# Fitting a minibinder to an oxidoreductase surface

How does a small protein hold on to the edge of a β-strand? The backbone there offers hydrogen bonds, but water makes those too, and the side chains around it mix greasy patches with charges of both signs. This was the problem posed by a pyruvate/ketoisovalerate oxidoreductase catalytic domain-containing protein from Planctomycetota. Every structure and change in binding here was computed, and none was checked by experiment.

Our target: MVHKIVPVPEELRSKKIILAGEAGQGIKLMAHALANILAKLGKEISLNLVYDAAVRGGNIHAEIVYSDDPIDVPFFEEADIGLQLSKTPDPSIRAKLMLIESSACGAECKKCEIKCPASDRVPFEKLAIEQFNSPIFVNMIALGRLLSKIGINLEKVDFASEFPPQFFNENIKAIRYGYTYKD

The starting binder, 71 residues long: MDIESLERLLREYLPRFYESYLEAFLKAREKGEEIERIEHEGDYVELRSTNGRIFEFLLPGRSHPDYPPAR

Modelled complex:
């Protein structure tokens, strides 16, 4: 099945990105893939990951800064775009736009302590199960959506060196699905 | 590890950011968390603390074949 190439904004020279979730949701793979994709596109990159190896199901987050210019400071208090895959999201994470698993706020968003100026709620888990028969593809669908939001031209991305051979084709399909996903 | 060794390794692996990271780890040390080892694997460096936390950093412009050289 051939998808149309979606026009992307060309003005995204630098961004602060935070990725967050729980152990087992593939945040490390997603962060490494994003950083490598951006590096191959010629961006300066800073990536740091923090997680607790002793706590199963513990929180993990990755902070990425990319820029056309040298990066002076690798830290930030507010991301330009954040992505939270956990169903128990971290309310301390701040972003101008938050991509969030639509079930993460429980039954009512008013009870959710996530506060941000804008949110993009996507049923990543439901889509992974329905379209790919497994929740393990949530991270790659979300990566595709993120690549669309930051304006990366997907046709310029070289996937060959970014993913392990297990589920390689499915991961690429999941990224393309998330990239073109319409609410 | 001792503070002098930690600073030396941070300067080697994260020359642009080592002061910020050193300050953060010194605060953690006051609460009983120390960096006990640093491992280098490909494009990444991993720091493991005595509390089991892992901090992983991408090495800019060093090991990735398509990454622009560091300045």
């Amino acid at each position: 099945m051939v998808h149309k190439i979606v026009p992307v904004p060309e003005e995204l020279r630098s961004k602060k990105i935070i990725l967050a979730g729980e152990a087992g949701q593939g945040i490390k793979l997603m962060a490494h893939a994003l950083a490598n994709i951006l590096a191959k596109l010629g961006k300066e990159i800073s990536l740091n990951l923090v997680y607790d190896a002793a706590v199963r199901g513990g929180n993990i987050h990755a902070e990425i800064v990319y820029s056309d210019d040298p990066i002076d400071v690798p830290f930030f208090e507010e991301a330009d775009i954040g992505l939270q895959l956990s169903k128990t999201p971290d309310p301390s994470i701040r972003a101008k736009l938050m991509l969030i698993e639509s079930s993460a706020c429980g039954a009512e968003c008013k009870k959710c302590e996530i506060k941000c100026p804008a949110s993009d709620r996507v049923p990543f888990e439901k889509l992974a199960i329905e379209q790919f028969n497994s929740p393990i593809f949530v991270n790659m669908i979300a990566l595709g959506r993120l690549l669309s939001k930051i304006g990366i031209n997907l046709e310029k991305v070289d996937f060959a060196s970014e993913f392990p051979p297990q589920f390689f084709n499915e991961n690429i399909k999941a990224i393309r699905y998330g990239y073109t996903y319409k609410d | 590890m001792d503070i002098e060794s930690l600073e030396r390794l941070l300067r080697e692996y994260l020359p642009r950011f080592y002061e910020s990271y050193l300050e953060a780890f010194l605060k953690a040390r006051e609460k009983g968390e120390e960096i006990e080892r640093i491992e280098h694997e490909g494009d990444y460096v991993e720091l493991r603390s005595t509390n089991g936390r892992i901090f992983e950093f991408l090495l800019p412009g060093r090991s990735h074949p398509d990454y622009p050289p560091a300045r």

In the starting model, the binder's third strand paired with the target from Leu47 to Ala53, while binder Phe17, Ser20 and Tyr21 covered the patch around target Pro74 and Phe75. Each design was compared with the best so far, the parent sequence.

## E46D + F57Y

For E46D + F57Y, predicted affinity stayed level. The shorter Asp46 lost the salt bridge to target Lys28, and Tyr57 only brushed target Asn48, where phenylalanine had packed. A new hydrogen bond from binder Tyr44 to target His32 may have compensated.

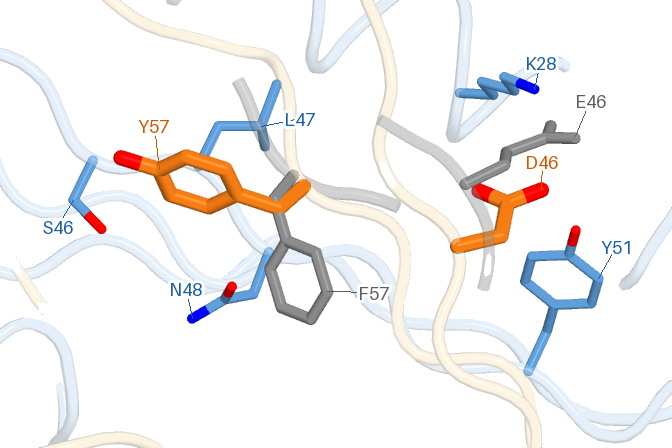
F57Y and E46D near target Lys28 and Asn48, with old side chains gray, new ones orange and target residues blue. Each close-up shows one of several predicted models, with close polar atoms joined by dashes; the discussion ignores those that don't recur across predictions.

## F17Y + R48Q + F55M

Against the parent sequence, F17Y + R48Q + F55M was indistinguishable in computed binding. Tyr17 left target Ser46 but still covered Ile71 and Pro74, and the similarly greasy Met55 replaced phenylalanine against target Val50. Binder position 48 had little contact to lose.

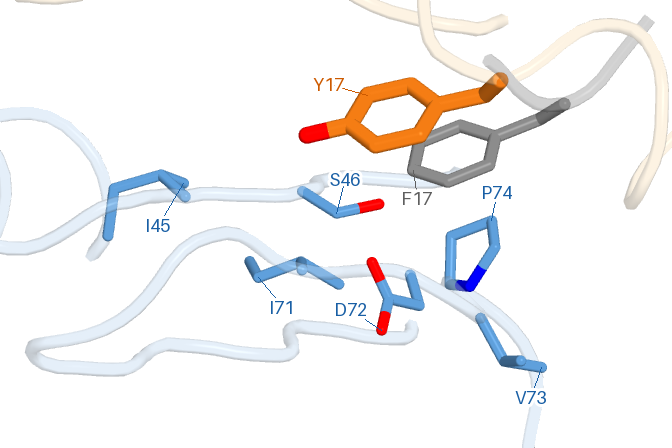
F17Y beside target Ser46, Ile71 and Pro74.

## S20H + I54V + S63G

The S20H + I54V + S63G complex was predicted to bind more tightly, and this became the parent sequence. On the binder's second helix, His20 reached target Val73 as well as Phe75. Val54 gave up target Ala53 but stayed paired with Tyr51, and Gly63 grazed target Ala39. The ring's wider coverage plausibly helped, though no mutation was tested alone.

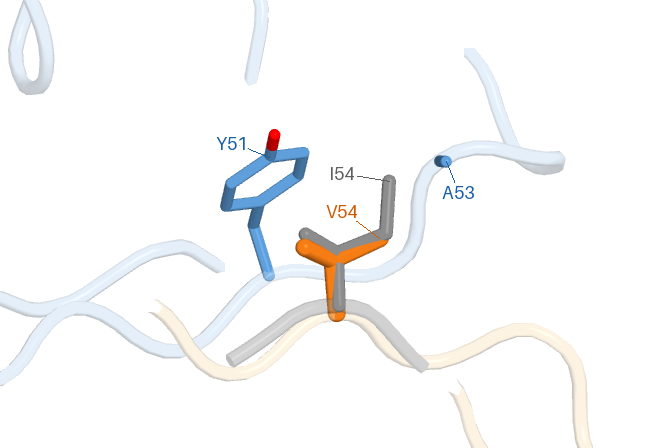
I54V beside target Tyr51 and Ala53.

## E56N + L58K

Let's talk about E56N + L58K, which left predicted binding about unchanged. Asn56 gave up the salt bridge to target Lys28 but hydrogen-bonded to His32. Lys58 lost its backbone bond to target Leu47, yet still packed there and hydrogen-bonded to Asn36. These exchanges apparently balanced.

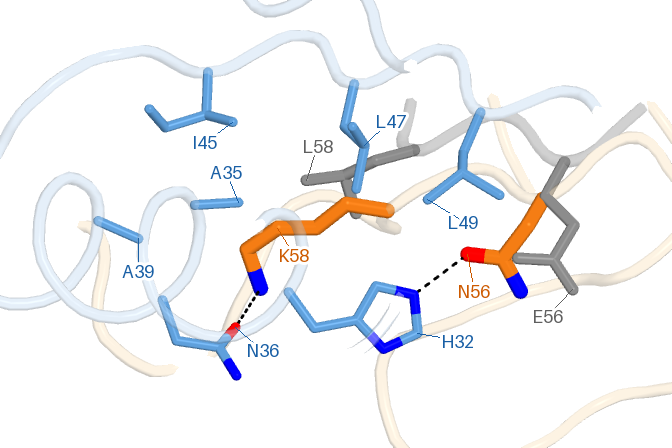
E56N and L58K among target His32, Asn36, Leu47 and Leu49.

## F17Y + E56V

With F17Y + E56V, predicted affinity fell, and no reliable bound structure emerged. Tyr17 had been tolerated earlier, so suspicion fell on Val56, which could make neither glutamate's salt bridge to target Lys28 nor asparagine's substitute hydrogen bond.

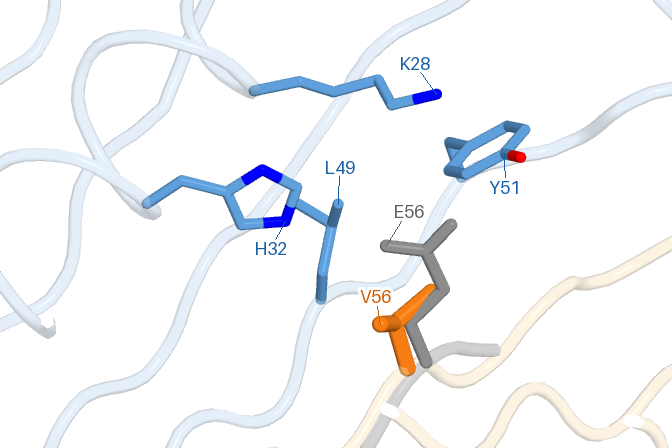
E56V with target Lys28, His32, Leu49 and Tyr51.

## R53E + F57Y

Computed binding for R53E + F57Y was inferior, and its placement was uncertain. Tyr57 had already appeared without evident cost. Binder Arg53 had lain loosely beside target Asp52, so reversing its charge may have introduced repulsion.

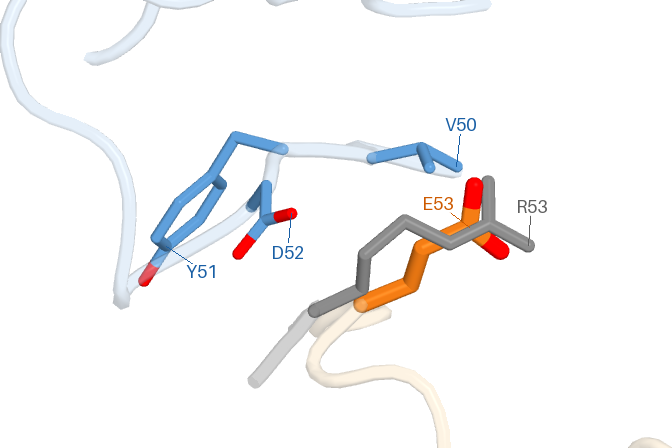
R53E near target Val50, Tyr51 and Asp52.

## G52P + F55T

The G52P + F55T variant was predicted to bind far less tightly, with no trustworthy arrangement on the target. Binder Gly52 had made a backbone bond with target Ala53, which proline, rigid and lacking an amide hydrogen, could disrupt. Threonine also offered target Val50 much less nonpolar surface than Phe55 had.

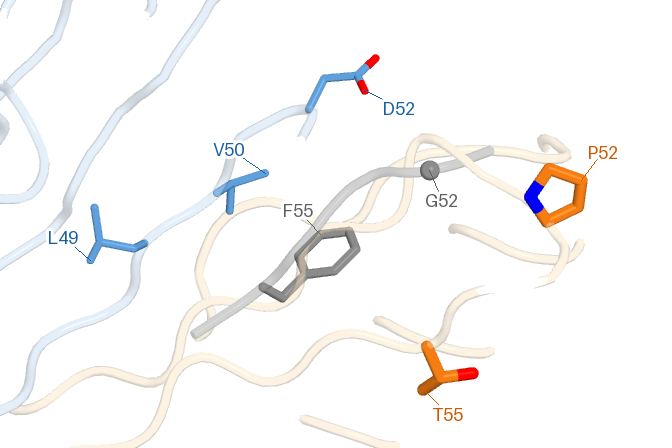
F55T and G52P laid onto the earlier pose, near target Leu49, Val50 and Asp52.

## Y44F + F57L + G63L

Next came Y44F + F57L + G63L, which made little difference to predicted binding. Phe44 lost tyrosine's contact with target His32, Leu63 no longer grazed target Ala39, and Leu57 took over the packing on target Asn48. Position 57 seemed not to need a ring.

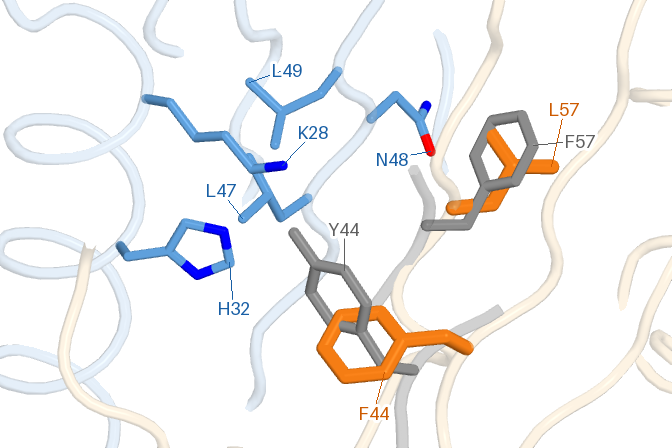
F57L and Y44F near target His32 and Asn48.

## L59I + D66V

For L59I + D66V, predicted affinity rose sharply, giving a new parent sequence. Neither original residue had held a steady contact. Now Ile59 brushed target Ile45, and the backbone of loop residue Val66 hydrogen-bonded to target Asn36. Binder Leu58 traded target Ile45 for His32, and binder Pro60 gained target Ala35 and Ala39. The segment seemed to have settled against the target's helix.

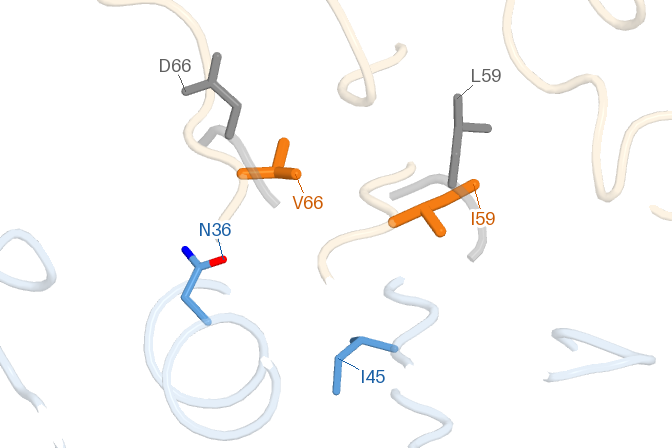
D66V and L59I with target Asn36 and Ile45.

## R16K + L58A

Set against this parent, R16K + L58A was inferior in computed binding. Although still positive, Lys16 kept neither arginine's salt bridge to target Glu44 nor its hydrogen bond to the Ile71 backbone. Ala58 preserved strand pairing but was too short to pack on target His32 and Leu47. Either loss could have mattered.

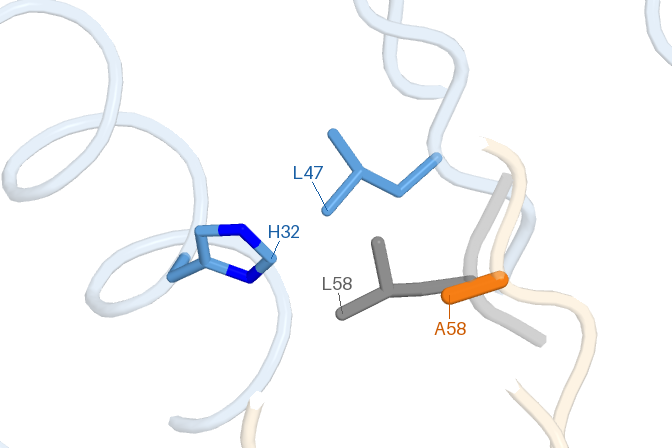
L58A facing target His32 and Leu47.

## R62T + P65L

The R62T + P65L complex was predicted to bind much less tightly. Binder Arg62 had tied its loop down through a salt bridge to target Glu44 and hydrogen bonds to nearby backbone, and threonine retained none of this. Leu65 shifted from target Lys40 toward Ala35 and Ala39, which binder Pro60 no longer touched. The loop had probably lost an anchor.

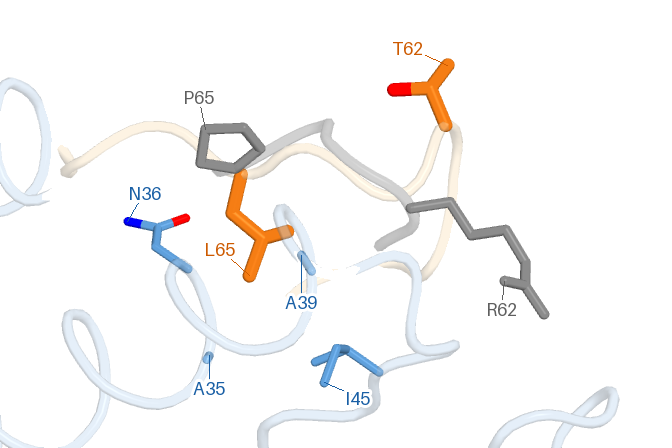
R62T and P65L near target Ala35, Asn36 and Ala39, with the old binder laid onto the new pose.

## H20S + L58E

Consider H20S + L58E, which hurt predicted binding badly. Ser20 hydrogen-bonded to the backbone of target Asp72 but lost Val73. Glu58 exchanged packing on target His32 for a hydrogen bond, bringing a carboxylate beside Leu47. Lysine had been tolerated there, perhaps because its longer hydrocarbon stem could pack while keeping the charge away.

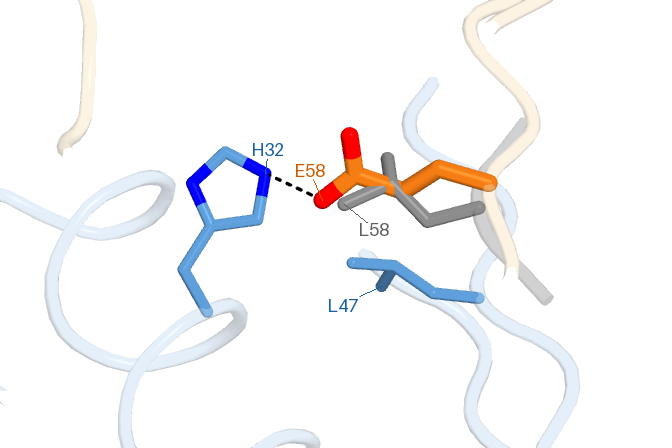
L58E beside target His32 and Leu47.

## F17M + H20G

With F17M + H20G, predicted affinity dropped steeply and the binder shifted. Met17 still covered target Ile71 and Pro74 and added Ser46, but Gly20 scarcely reached target Phe75. Glycine both removed the ring's packing and tends to destabilize helices, making it the likelier cause.

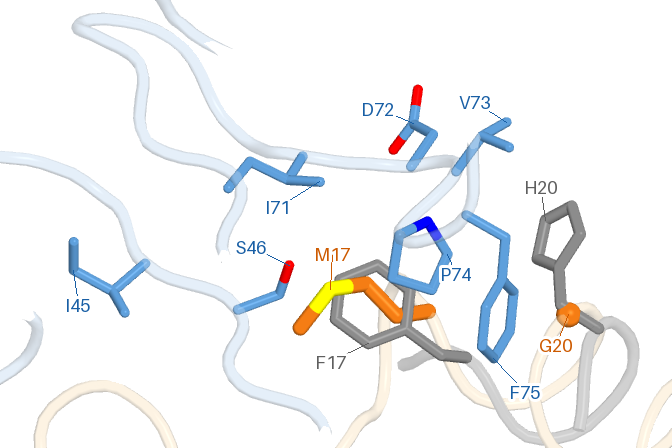
F17M and H20G over target Ile71, Val73, Pro74 and Phe75.

## F57V + P60G

Computed binding for F57V + P60G was far superior, and it became the parent sequence. Val57 only skimmed target Asn48. Gly60 kept the backbone bond to target Ile45 but shed proline's packing, while binder Ile59 gained target Ser46. The contacts did not explain so large a gain; perhaps strand-favoring valine and flexible glycine eased the pairing.

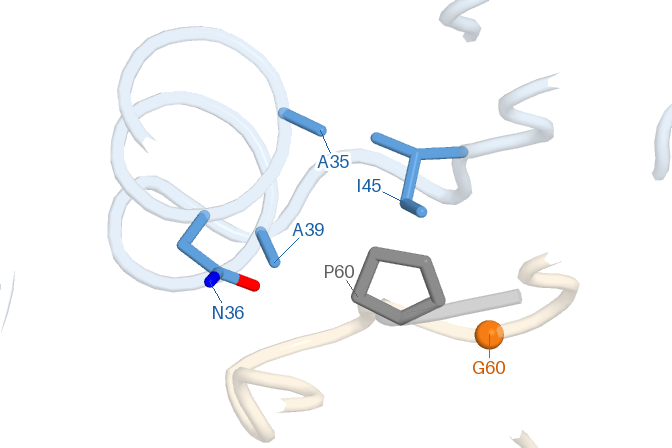
P60G near target Ala35, Ala39 and Ile45.

## D2E + E12R

The D2E + E12R variant was predicted to bind as tightly as the parent sequence. Both positions, near the binder's amino terminus, lacked steady target contacts before and after, which probably explained why even a charge reversal passed unnoticed.

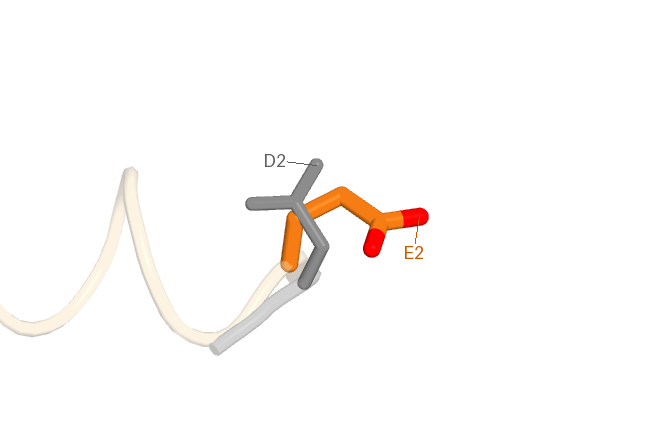
D2E, with no target residue close enough to draw.

## F55Y + E56R + G63A

Now take F55Y + E56R + G63A, which hurt predicted binding. Tyr55 still packed on target Val50, but Arg56 lost the bonds to target Lys28 and His32 and brought positive charge to that lysine's neighborhood. Ala63 lost the backbone bond that glycine by then made with target Ala39, and binder Arg62 loosened. Either the strand or the loop could have been responsible.

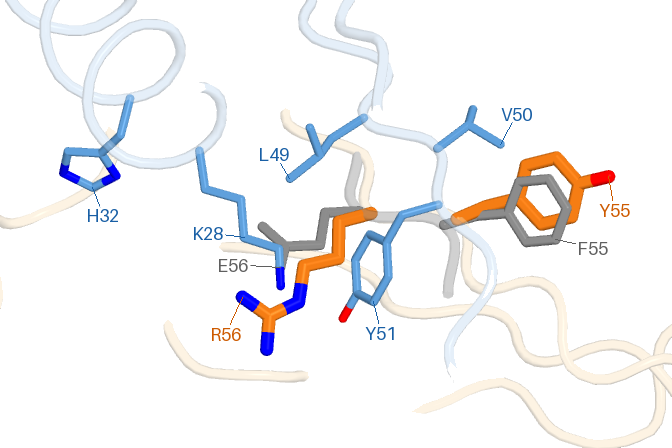
E56R and F55Y with target Lys28, His32 and Val50.

## G52V + F55V + Y67K

For G52V + F55V + Y67K, predicted affinity fell greatly, leaving no dependable model of the complex. Binder Tyr67 had packed on target Asn36 and Ser161 and hydrogen-bonded to Glu162. Its ring was gone, and again Gly52 had been replaced while position 55 shrank, so the causes could not be separated.

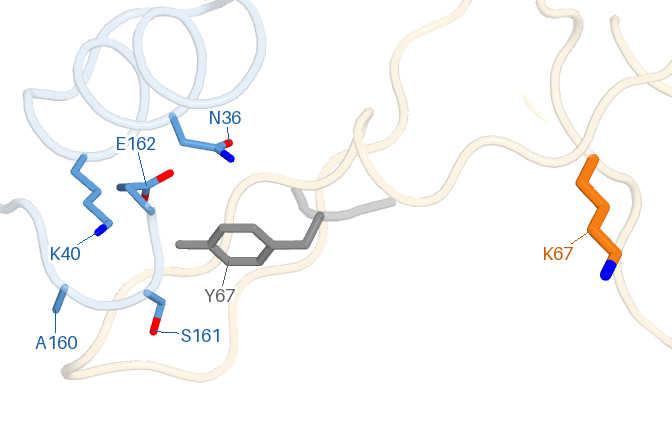
Y67K laid onto the earlier pose, near target Asn36, Ser161 and Glu162.

## What this target wanted

The best design carried S20H + I54V + F57V + L59I + P60G + S63G + D66V. It was predicted to bind far better than the start, through a confidently modelled interface.

Its sequence: MDIESLERLLREYLPRFYEHYLEAFLKAREKGEEIERIEHEGDYVELRSTNGRVFEVLIGGRGHPVYPPAR

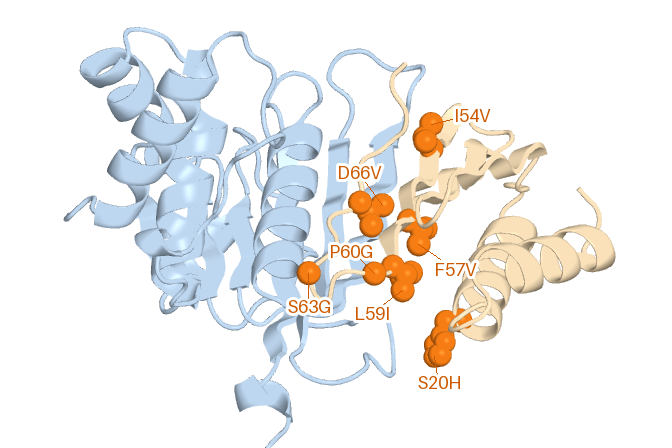
The final complex, with target pale blue, binder pale orange and changed side chains as orange spheres.

The predictions favored a binder strand paired along the target from Ile45 to Ala53, with glycine at binder positions 52 and 60, compact valines at 54 and 57, a large hydrophobic residue at 55 over target Val50, and a long hydrocarbon portion at 58 over target Leu47. Rings at binder positions 17, 20 and 21 covered the patch around target Pro74 and Phe75.

Around that core, they favored binder Glu56 facing target Lys28, or at least a hydrogen-bonding substitute, and binder Arg16 and Arg62 facing target Glu44. Binder Val66 and Tyr67 held the loop against target Asn36.

Since mutations always came in groups, the warnings remain inferences. The predictions argued against shrinking binder positions 20, 55 or 58, replacing Gly52 or the anchoring arginines, putting acids at 53 or 58, and placing valine or arginine at 56.